Side-chain changes in a minibinder against a YdhG-like domain

An arginine on one of the target's strands stands out at this site, offering its positive charge to acidic side chains on the binder. The target is a bacterial YdhG-like domain-containing protein, and the binder is a helical, 63-residue miniprotein. All structures and outcomes here are computed from predicted models rather than measured in an assay.

Target sequence: MVQSKAKTIPSYLKEITPQNKKLIQEVREVILKNIDPLFEENMNWGMISYEIPLKIYPDTYNKKPLMYMALAAQKNNISLYLMCTYQNEKLNDQLLKGFDNIDKKPNMGKSCIRFKQTEDIPLKVIGKIIKKITLKKFIKNFEEAISSKIRNCD

Starting binder: MSELDEDVIDHLKQDYGVEEKEIRKLLKKIKDYPDMEEIISNYEDGFIAMAMFLQEAQAVLER

Computed backbone of the complex, before any changes:
């Protein structure tokens, strides 16, 4: 399994095909327009990552920045990771309704949307979902999930 | 077959075109490492994405 070793977004965009660069930049524009600006855009995990800097929230399980979103060109598709829908049934339902409204079948993993062209995903709905979750709200949701898991293990 | 197994098979087949037989060998191998217990838990709890899980798993295999 080969993940990008690029350390900057400009270097990453030079590695990928012109077609994938165009698609990545389209989605990236929607993310940047809607995301809480307190999230930091970096190259991490072989992806364009939107994450909470460790100086803001250092208490993570793996000592690495907590990831809210990520975007990558894979071998067979582009993948958009959107972590907030995984633990929020209302946001996940909103996303699925977005696909229904454009008459497209979702190709999704656990927290990942796969696509080959931007017309296959509901970009406007995705932008609305991104906007609903601020950095502070995402931290709160993360901490609530940890507390719930600890109680369930007792 | 666990939810983790299904997710890894789905991801590596779709995104990378890896043969399912090889993926199942990988899954069996990584589960033998004690260091994988926390990484699996973090994935199952939704704290890390599949791409992060796979990178962490590869780091464990290379130790």
């Amino acid at each position: 399994m080969v993940q990008s070793k690029a350390k900057t977004i400009p270097s990453y965009l030079k590695e990928i095909t012109p077609q994938n660069k165009k698609l990545i930049q389209e989605v990236r524009e929607v993310i940047l327009k809607n995301i809480d600006p307190l999230f930091e855009e970096n190259m991490n995990w072989g992806m364009i990552s939107y994450e909470i800097p460790l100086k803001i929230y250092p208490d993570t399980y793996n000592k690495k920045p907590l990831m809210y979103m990520a975007l990558a060109a894979q071998k067979n598709n582009i993948s958009l990771y959107l972590m907030c829908t995984y633990q929020n049934e209302k946001l996940n339902d909103q996303l699925l309704k977005g696909f229904d409204n454009i008459d497209k079948k979702p190709n999704m993993g656990k927290s990942c949307i796969r696509f080959k062209q931007t017309e296959d995903i509901p970009l406007k709905v995705i932008g609305k979902i991104i906007k609903k979750i601020t950095l502070k709200k995402f931290i709160k949701n993360f901490e609530e999930a940890i507390s719930s898991k600890i109680r369930n293990c007792d | 077959m666990s939810e983790l197994d299904e997710d890894v098979i789905d991801h590596l087949k779709q995104d990378y075109g890896v043969e399912e037989k090889e993926i199942r060998k990988l899954l069996k191998k990584i589960k033998d490492y004690p260091d994988m217990e926390e990484i699996i838990s973090n994935y199952e709890d939704g704290f890390i994405a599949m791409a992060m899980f796979l990178q962490e798993a590869q780091a464990v295999l290379e130790r």

Initially, D10 and D15 on binder helix 1 form salt bridges with that arginine, R114. Binder F47, in the loop between helices 3 and 4, lies against target Y61, F142, A145 and I146, while helix 4 covers target W45, M47 and M67. Every change below is to the binder, and each candidate is compared with the working design, the best one so far.

1. E38D and E44A, both in helix 3, leave predicted binding about the same. Position 38 has no steady contact in either form. E44 only grazes target Y86 and K110, and A44 bonds to K110 through its backbone, so the glutamate side chain seems dispensable here. Neither change is kept.

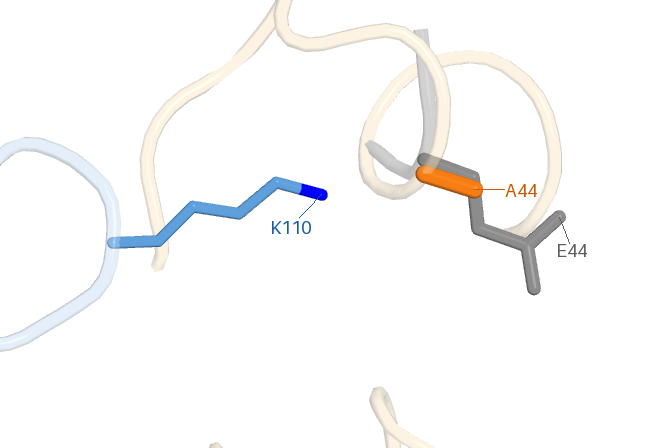
E44A beside target K110, with the old side chain gray, the new one orange and target residues blue. These views use one predicted model apiece and draw its polar contacts as dashes; a bond that most other predictions lack is treated as absent in the text.

2. With D15N, G46M and A51H, the candidate is expected to be a much weaker binder. No reliable pose emerges. D15N removes the charge that pairs with target R114. The other changes add bulk where loop residue G46 skirts target M83, Y86 and Q87, and where A51 rests on target M47 and Y81. Any of the three could be responsible.

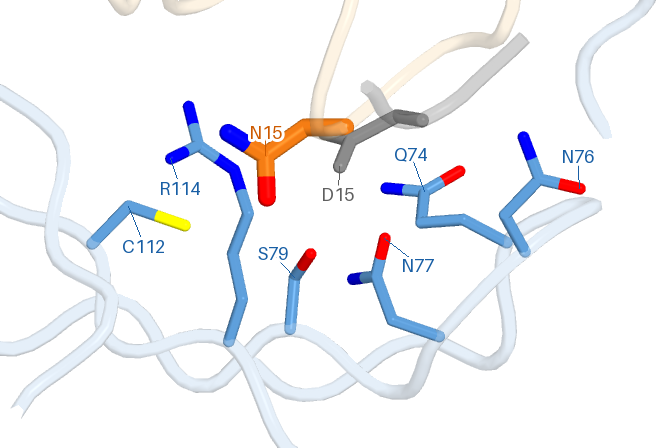
D15N, laid onto the earlier design's pose, with target Q74, N76, N77, S79, C112 and R114.

3. M52Q, in helix 4, is predicted to stabilize the complex. Like methionine, glutamine packs against target W45 and M67, while binder E38 and E56 gain contacts with target Y61. A similarly sized, unbranched side chain with a polar tip may suit this spot, although the unchanged local partners leave the cause open. This becomes the working design.

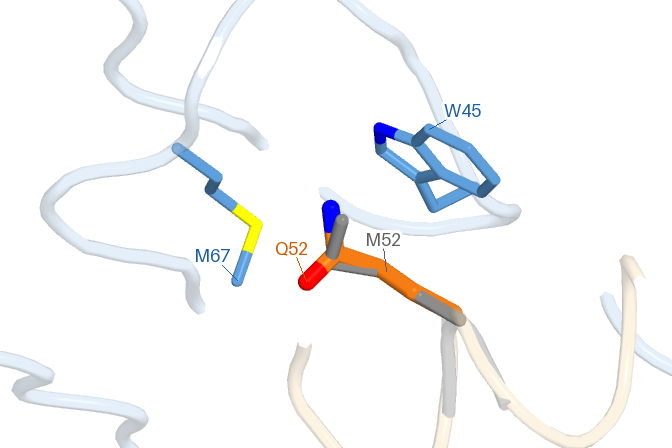
M52Q with target W45 and M67.

4. The calculation strongly disfavors D15N, E38N and G46L together. The binder cannot be placed with confidence. The changes put at risk the salt bridge from D15 to target R114, the packing of E38 on target Y61 and the close approach of the glycine loop. As in candidate 2, a neutral position 15 accompanies a larger position 46, so their effects remain entangled.

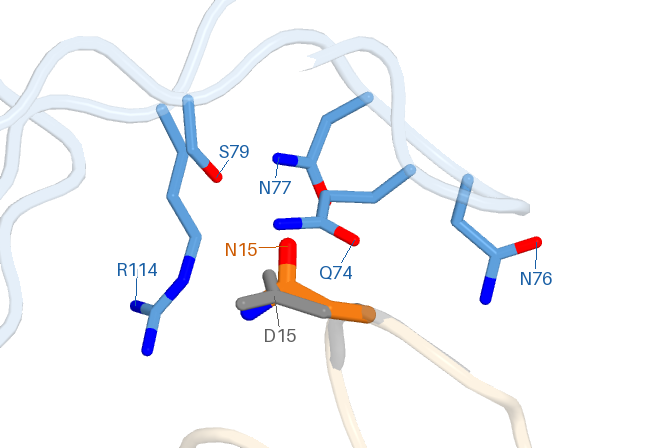
D15N, laid onto the earlier design's pose, with target Q74, N76, N77, S79 and R114.

5. D7S with Q52K is predicted to diminish binding sharply. The resulting pose is uncertain. D7, in helix 1, has only a marginal contact with target K110 to lose. Lysine at 52 would bring a positive charge against target W45 and M67, near K64, making it a plausible but unproven cause.

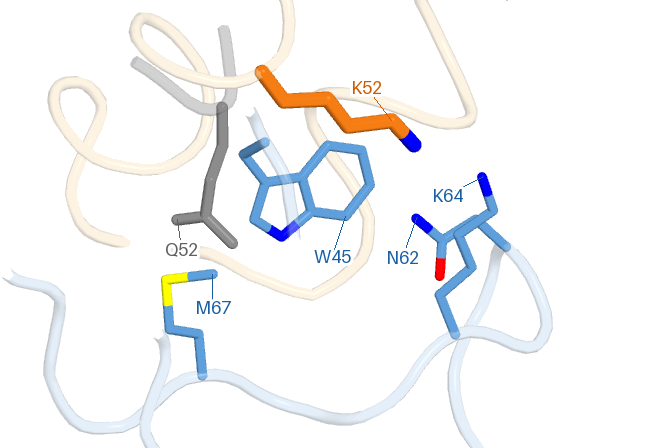
Q52K with target W45, N62, K64 and M67.

6. Q52Y alone is predicted to destabilize the complex severely. The model finds no dependable arrangement of the two chains. The space beside target W45 and M67 accepts flexible methionine or glutamine, but apparently not this broad, rigid ring.

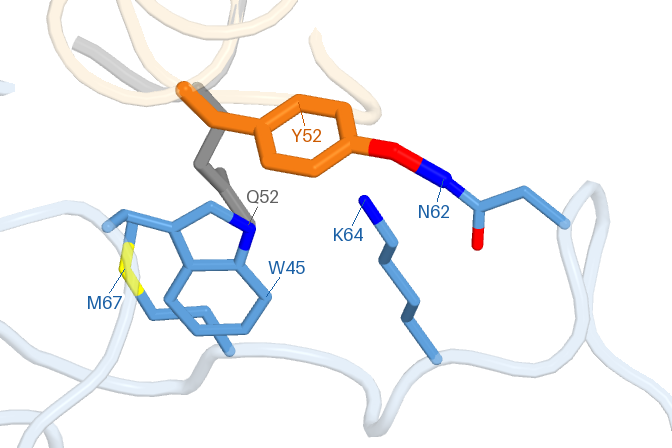
Q52Y with target W45, N62, K64 and M67.

7. Combining D10T and G46A gives what is expected to be a far weaker binder. Its placement is unresolved. Threonine cannot reproduce the salt bridge from D10 to target R114. Even a methyl group at 46 might crowd target M83, Y86 and Q87 or restrict the loop's backbone, but neither change is tested alone.

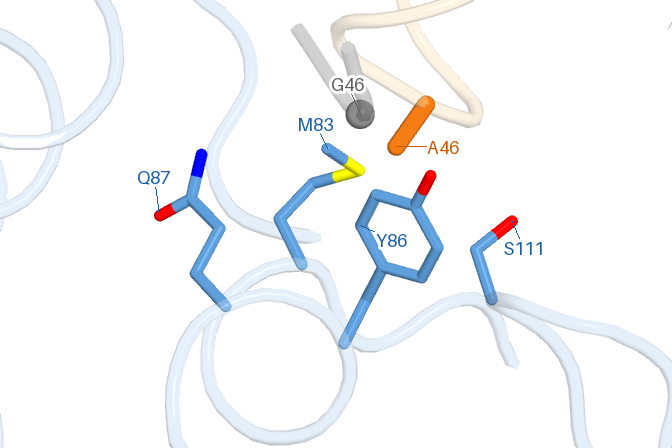
G46A with target M83, Y86, Q87 and S111.

8. A49L, L54I and E56N are heavily disfavored by the calculation. In the loop, L49 adds target M67 to alanine's partners, Y81 and M83, and in helix 4, I54 settles against target M1. N56 stays on target W45 but loses glutamate's hydrogen bond to Y61 and salt bridge with K64. Binder Q14, Y43 and E44 also lose hydrogen bonds. The added packing and new bonds from binder D7 and Q58 apparently fail to compensate.

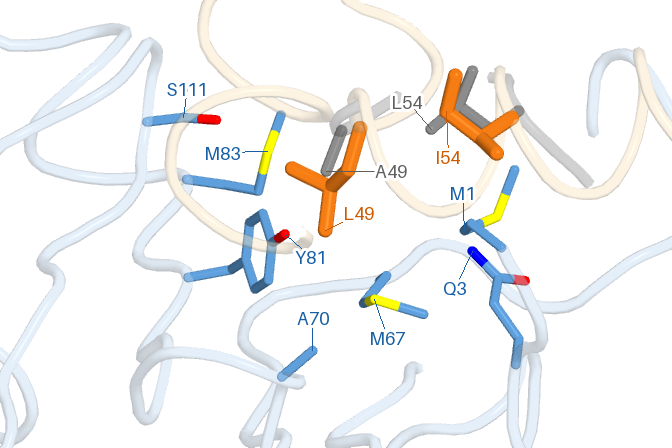
A49L and L54I with target M1, Q3, M67, A70, Y81, M83 and S111.

9. For D15L with E56W, the prediction is greatly diminished binding. No trustworthy pose is obtained. Leucine cannot make aspartate's side-chain bonds to target N77 and R114, and tryptophan puts a large, uncharged ring where E56 engages target Y61 and K64. Either substitution could account for the loss.

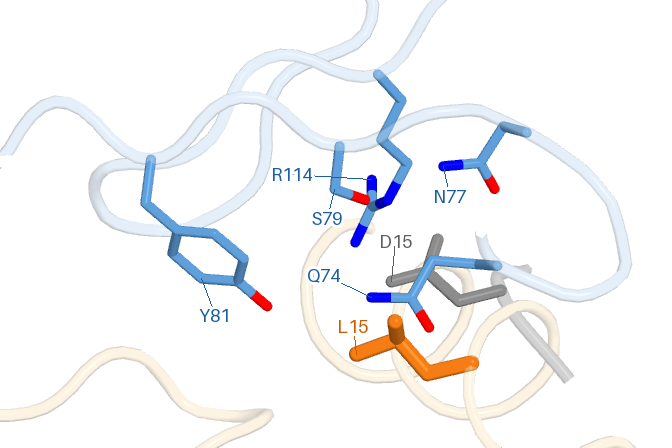
D15L, laid onto the earlier design's pose, with target Q74, N77, S79, Y81 and R114.

10. E44Q is neither favored nor disfavored by the calculation. The backbone hydrogen bonds from position 44 to target Y86 and K110 fade to glancing contacts. As with candidate 1, the charge appears unnecessary at this stage, and the working design stands.

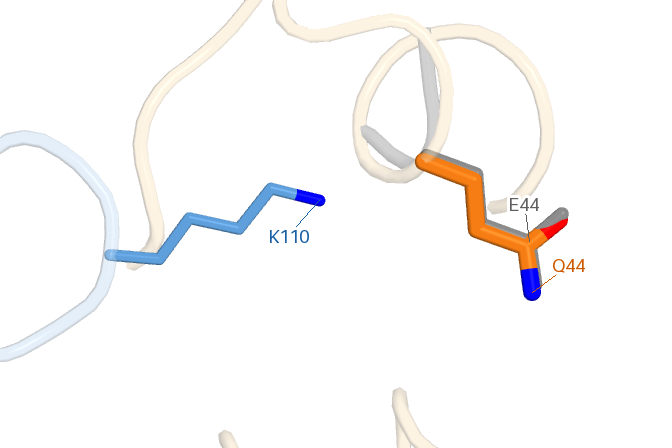
E44Q beside target K110.

11. H11E and S41E together are predicted to boost binding. In helix 1, H11 hardly reaches target Y81 and R114, whereas E11 hydrogen-bonds to Y81. In helix 3, position 41 trades a hydrogen bond to target K149 for packing against it. Binder D7 gains a salt bridge with target K110, although Q14, D15 and Y16 each lose a hydrogen bond. Added negative charge plausibly suits this basic surface, and both changes enter the working design.

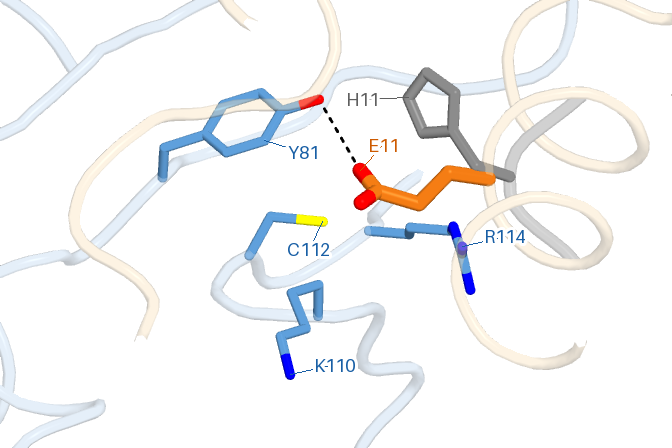
H11E with target Y81, K110, C112 and R114.

12. E44V plus Q52F is expected to make a much weaker binder. The model gives no convincing pose. Valine forfeits the salt bridge that E44 now makes with target K110. Phenylalanine brings a ring up to target W45 and M67, and the result for Q52Y suggests that this could suffice.

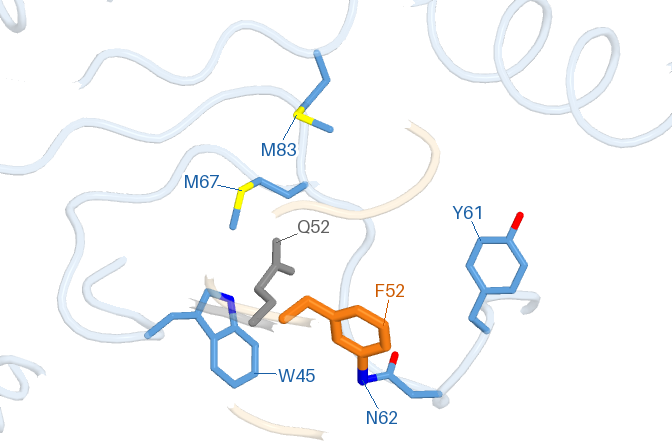
Q52F with target W45, Y61, N62, M67 and M83.

13. E44L, L54Q and E56V are predicted to destabilize the complex substantially. The binding geometry is again uncertain. Hydrophobic side chains replace the glutamates at target K110 and N62, while a polar one replaces a leucine that brushes target V2 and Q3. These modest contacts do not identify a single cause.

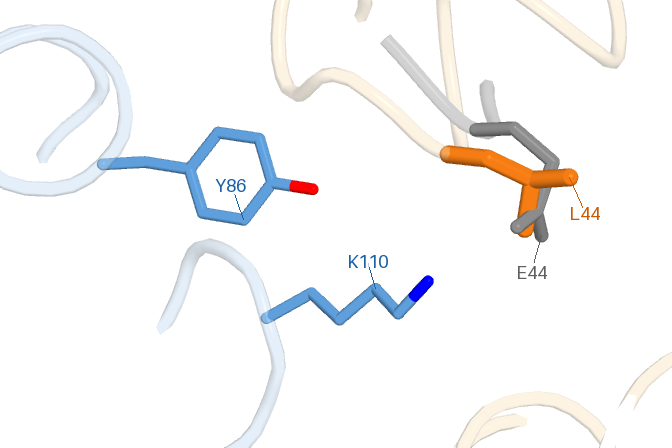
E44L with target Y86 and K110.

14. The pair D45T and A51Y is predicted to diminish binding greatly. At the end of helix 3, T45 gives up the salt bridge with target K149 and touches C153 instead. Y51 retains target W45 and M47 and reaches M67, but loses alanine's backbone hydrogen bond to Q3. Binder E38, E41 and E44 also lose contacts, while E3 and E11 gain salt bridges. The larger ring may shift the binder's seating.

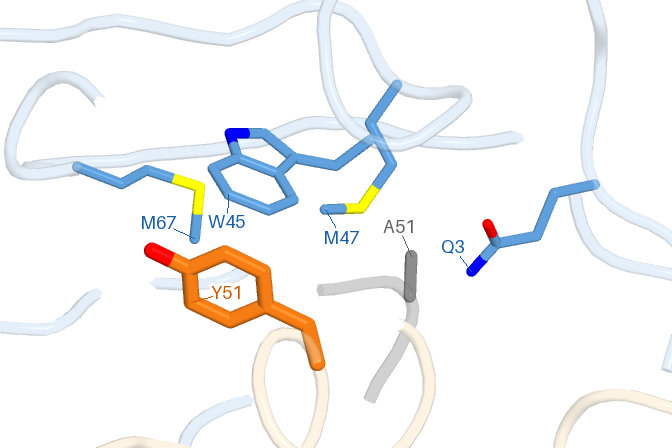
A51Y with target Q3, W45, M47 and M67.

15. With E3S and I39V, predicted binding is essentially unchanged. Position 3, in helix 1, has no persistent contact, and either side chain at 39, in helix 3, only skims target Y61. Both appear peripheral. Binder Y43 regains a backbone hydrogen bond to target K110, but the candidate is not retained.

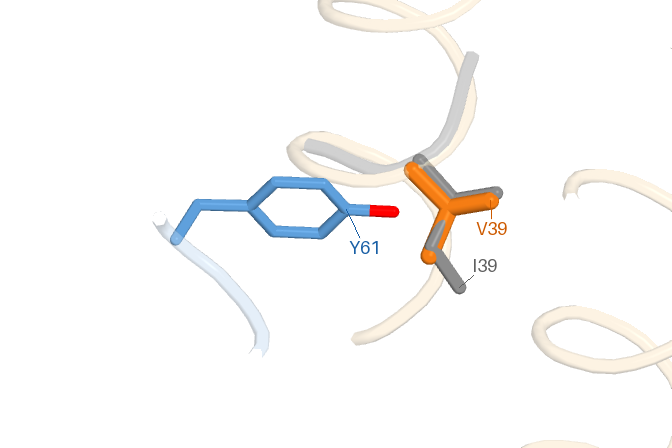
I39V beside target Y61.

16. D15E, D45N and A49N yield a candidate expected to be a stronger binder. The longer E15 keeps the salt bridge with target R114 and the hydrogen bond to N77, and adds one to S79. N45 replaces the salt bridge with target K149 by a hydrogen bond, and N49 packs against target M83 as well as Y81. Binder E11 gains contacts along target G109 to S111, while D7 loses its salt bridge and E41 its packing. Extra reach with preserved polar bonding may explain the gain, though no change is isolated. All three join the working design.

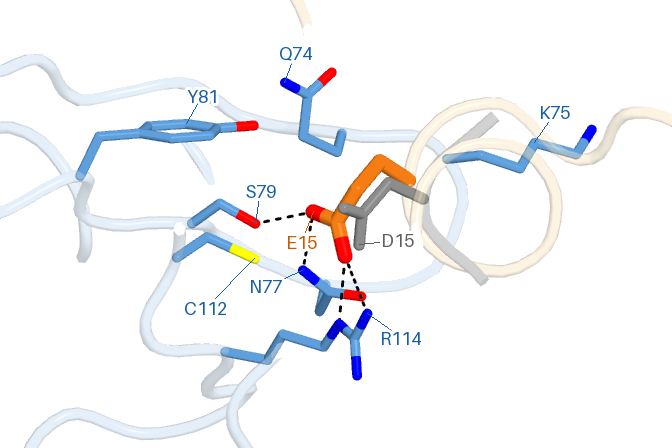
D15E with target Q74, K75, N77, S79, Y81, C112 and R114.

17. The calculation weighs heavily against D7Q with E56I. Q7 still lies against target K110. I56 exchanges glutamate's hydrogen bond to target Y61 for packing on W45, and binder E38 also leaves Y61. Binder E11, Y16 and F47 gain contacts, but the loss of acidic side chains may outweigh them.

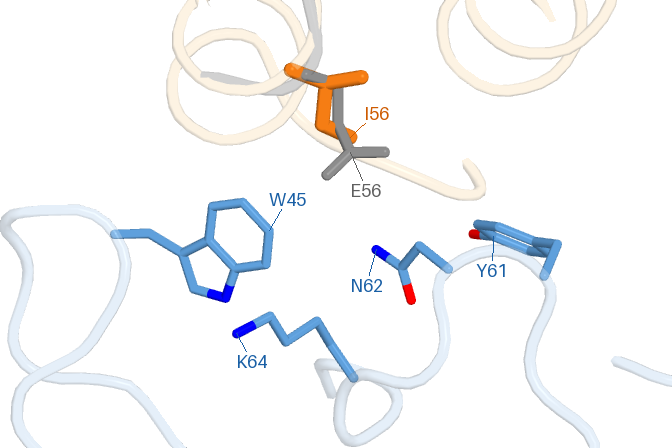
E56I with target W45, Y61, N62 and K64.

The best design overall is candidate 16, which carries H11E, D15E, S41E, D45N, A49N and M52Q. It is expected to be a far stronger binder than the starting design, and its interface is modelled with confidence.

Final binder: MSELDEDVIDELKQEYGVEEKEIRKLLKKIKDYPDMEEIIENYENGFINMAQFLQEAQAVLER

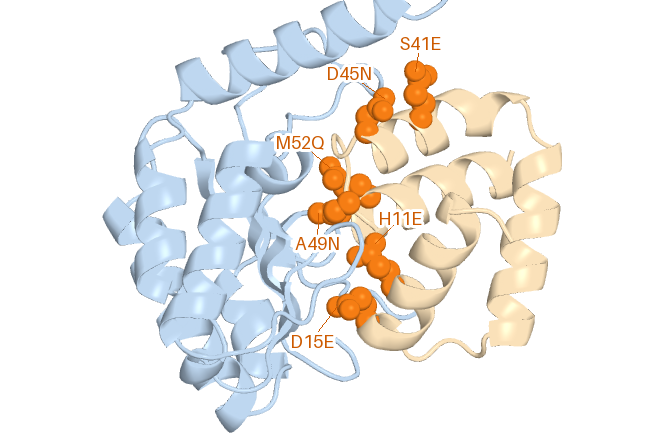
The final complex, with the target pale blue, the binder pale orange and the side chains that differ from the start as orange spheres.

Against this target, the predictions favor an acidic face on binder helix 1: D10 and E15 pair with target R114, E15 also bonds to N77 and S79, and E11 engages the loop around S111. In the middle of the binder, they favor a polar residue at 45 that can bond to target K149, glycine at 46, and a compact residue at 49 against target Y81 and M83. F47, never varied, supplies the aromatic packing on target F142, A145 and I146. On helix 4, the preferred set is a small A51 at target M47, a flexible, neutral Q52 at W45 and M67, and E56 bonding to Y61.

The clearest thing to avoid is an aromatic ring at binder position 52. The calculation also disfavors every candidate that removes the acid at 7, 10, 15 or 56, enlarges 46 or 51, or puts lysine at 52, although those changes always come with others. Positions 3 and 39 tolerate the modest substitutions tried, as do 38 and 44 early on, with no predicted gain.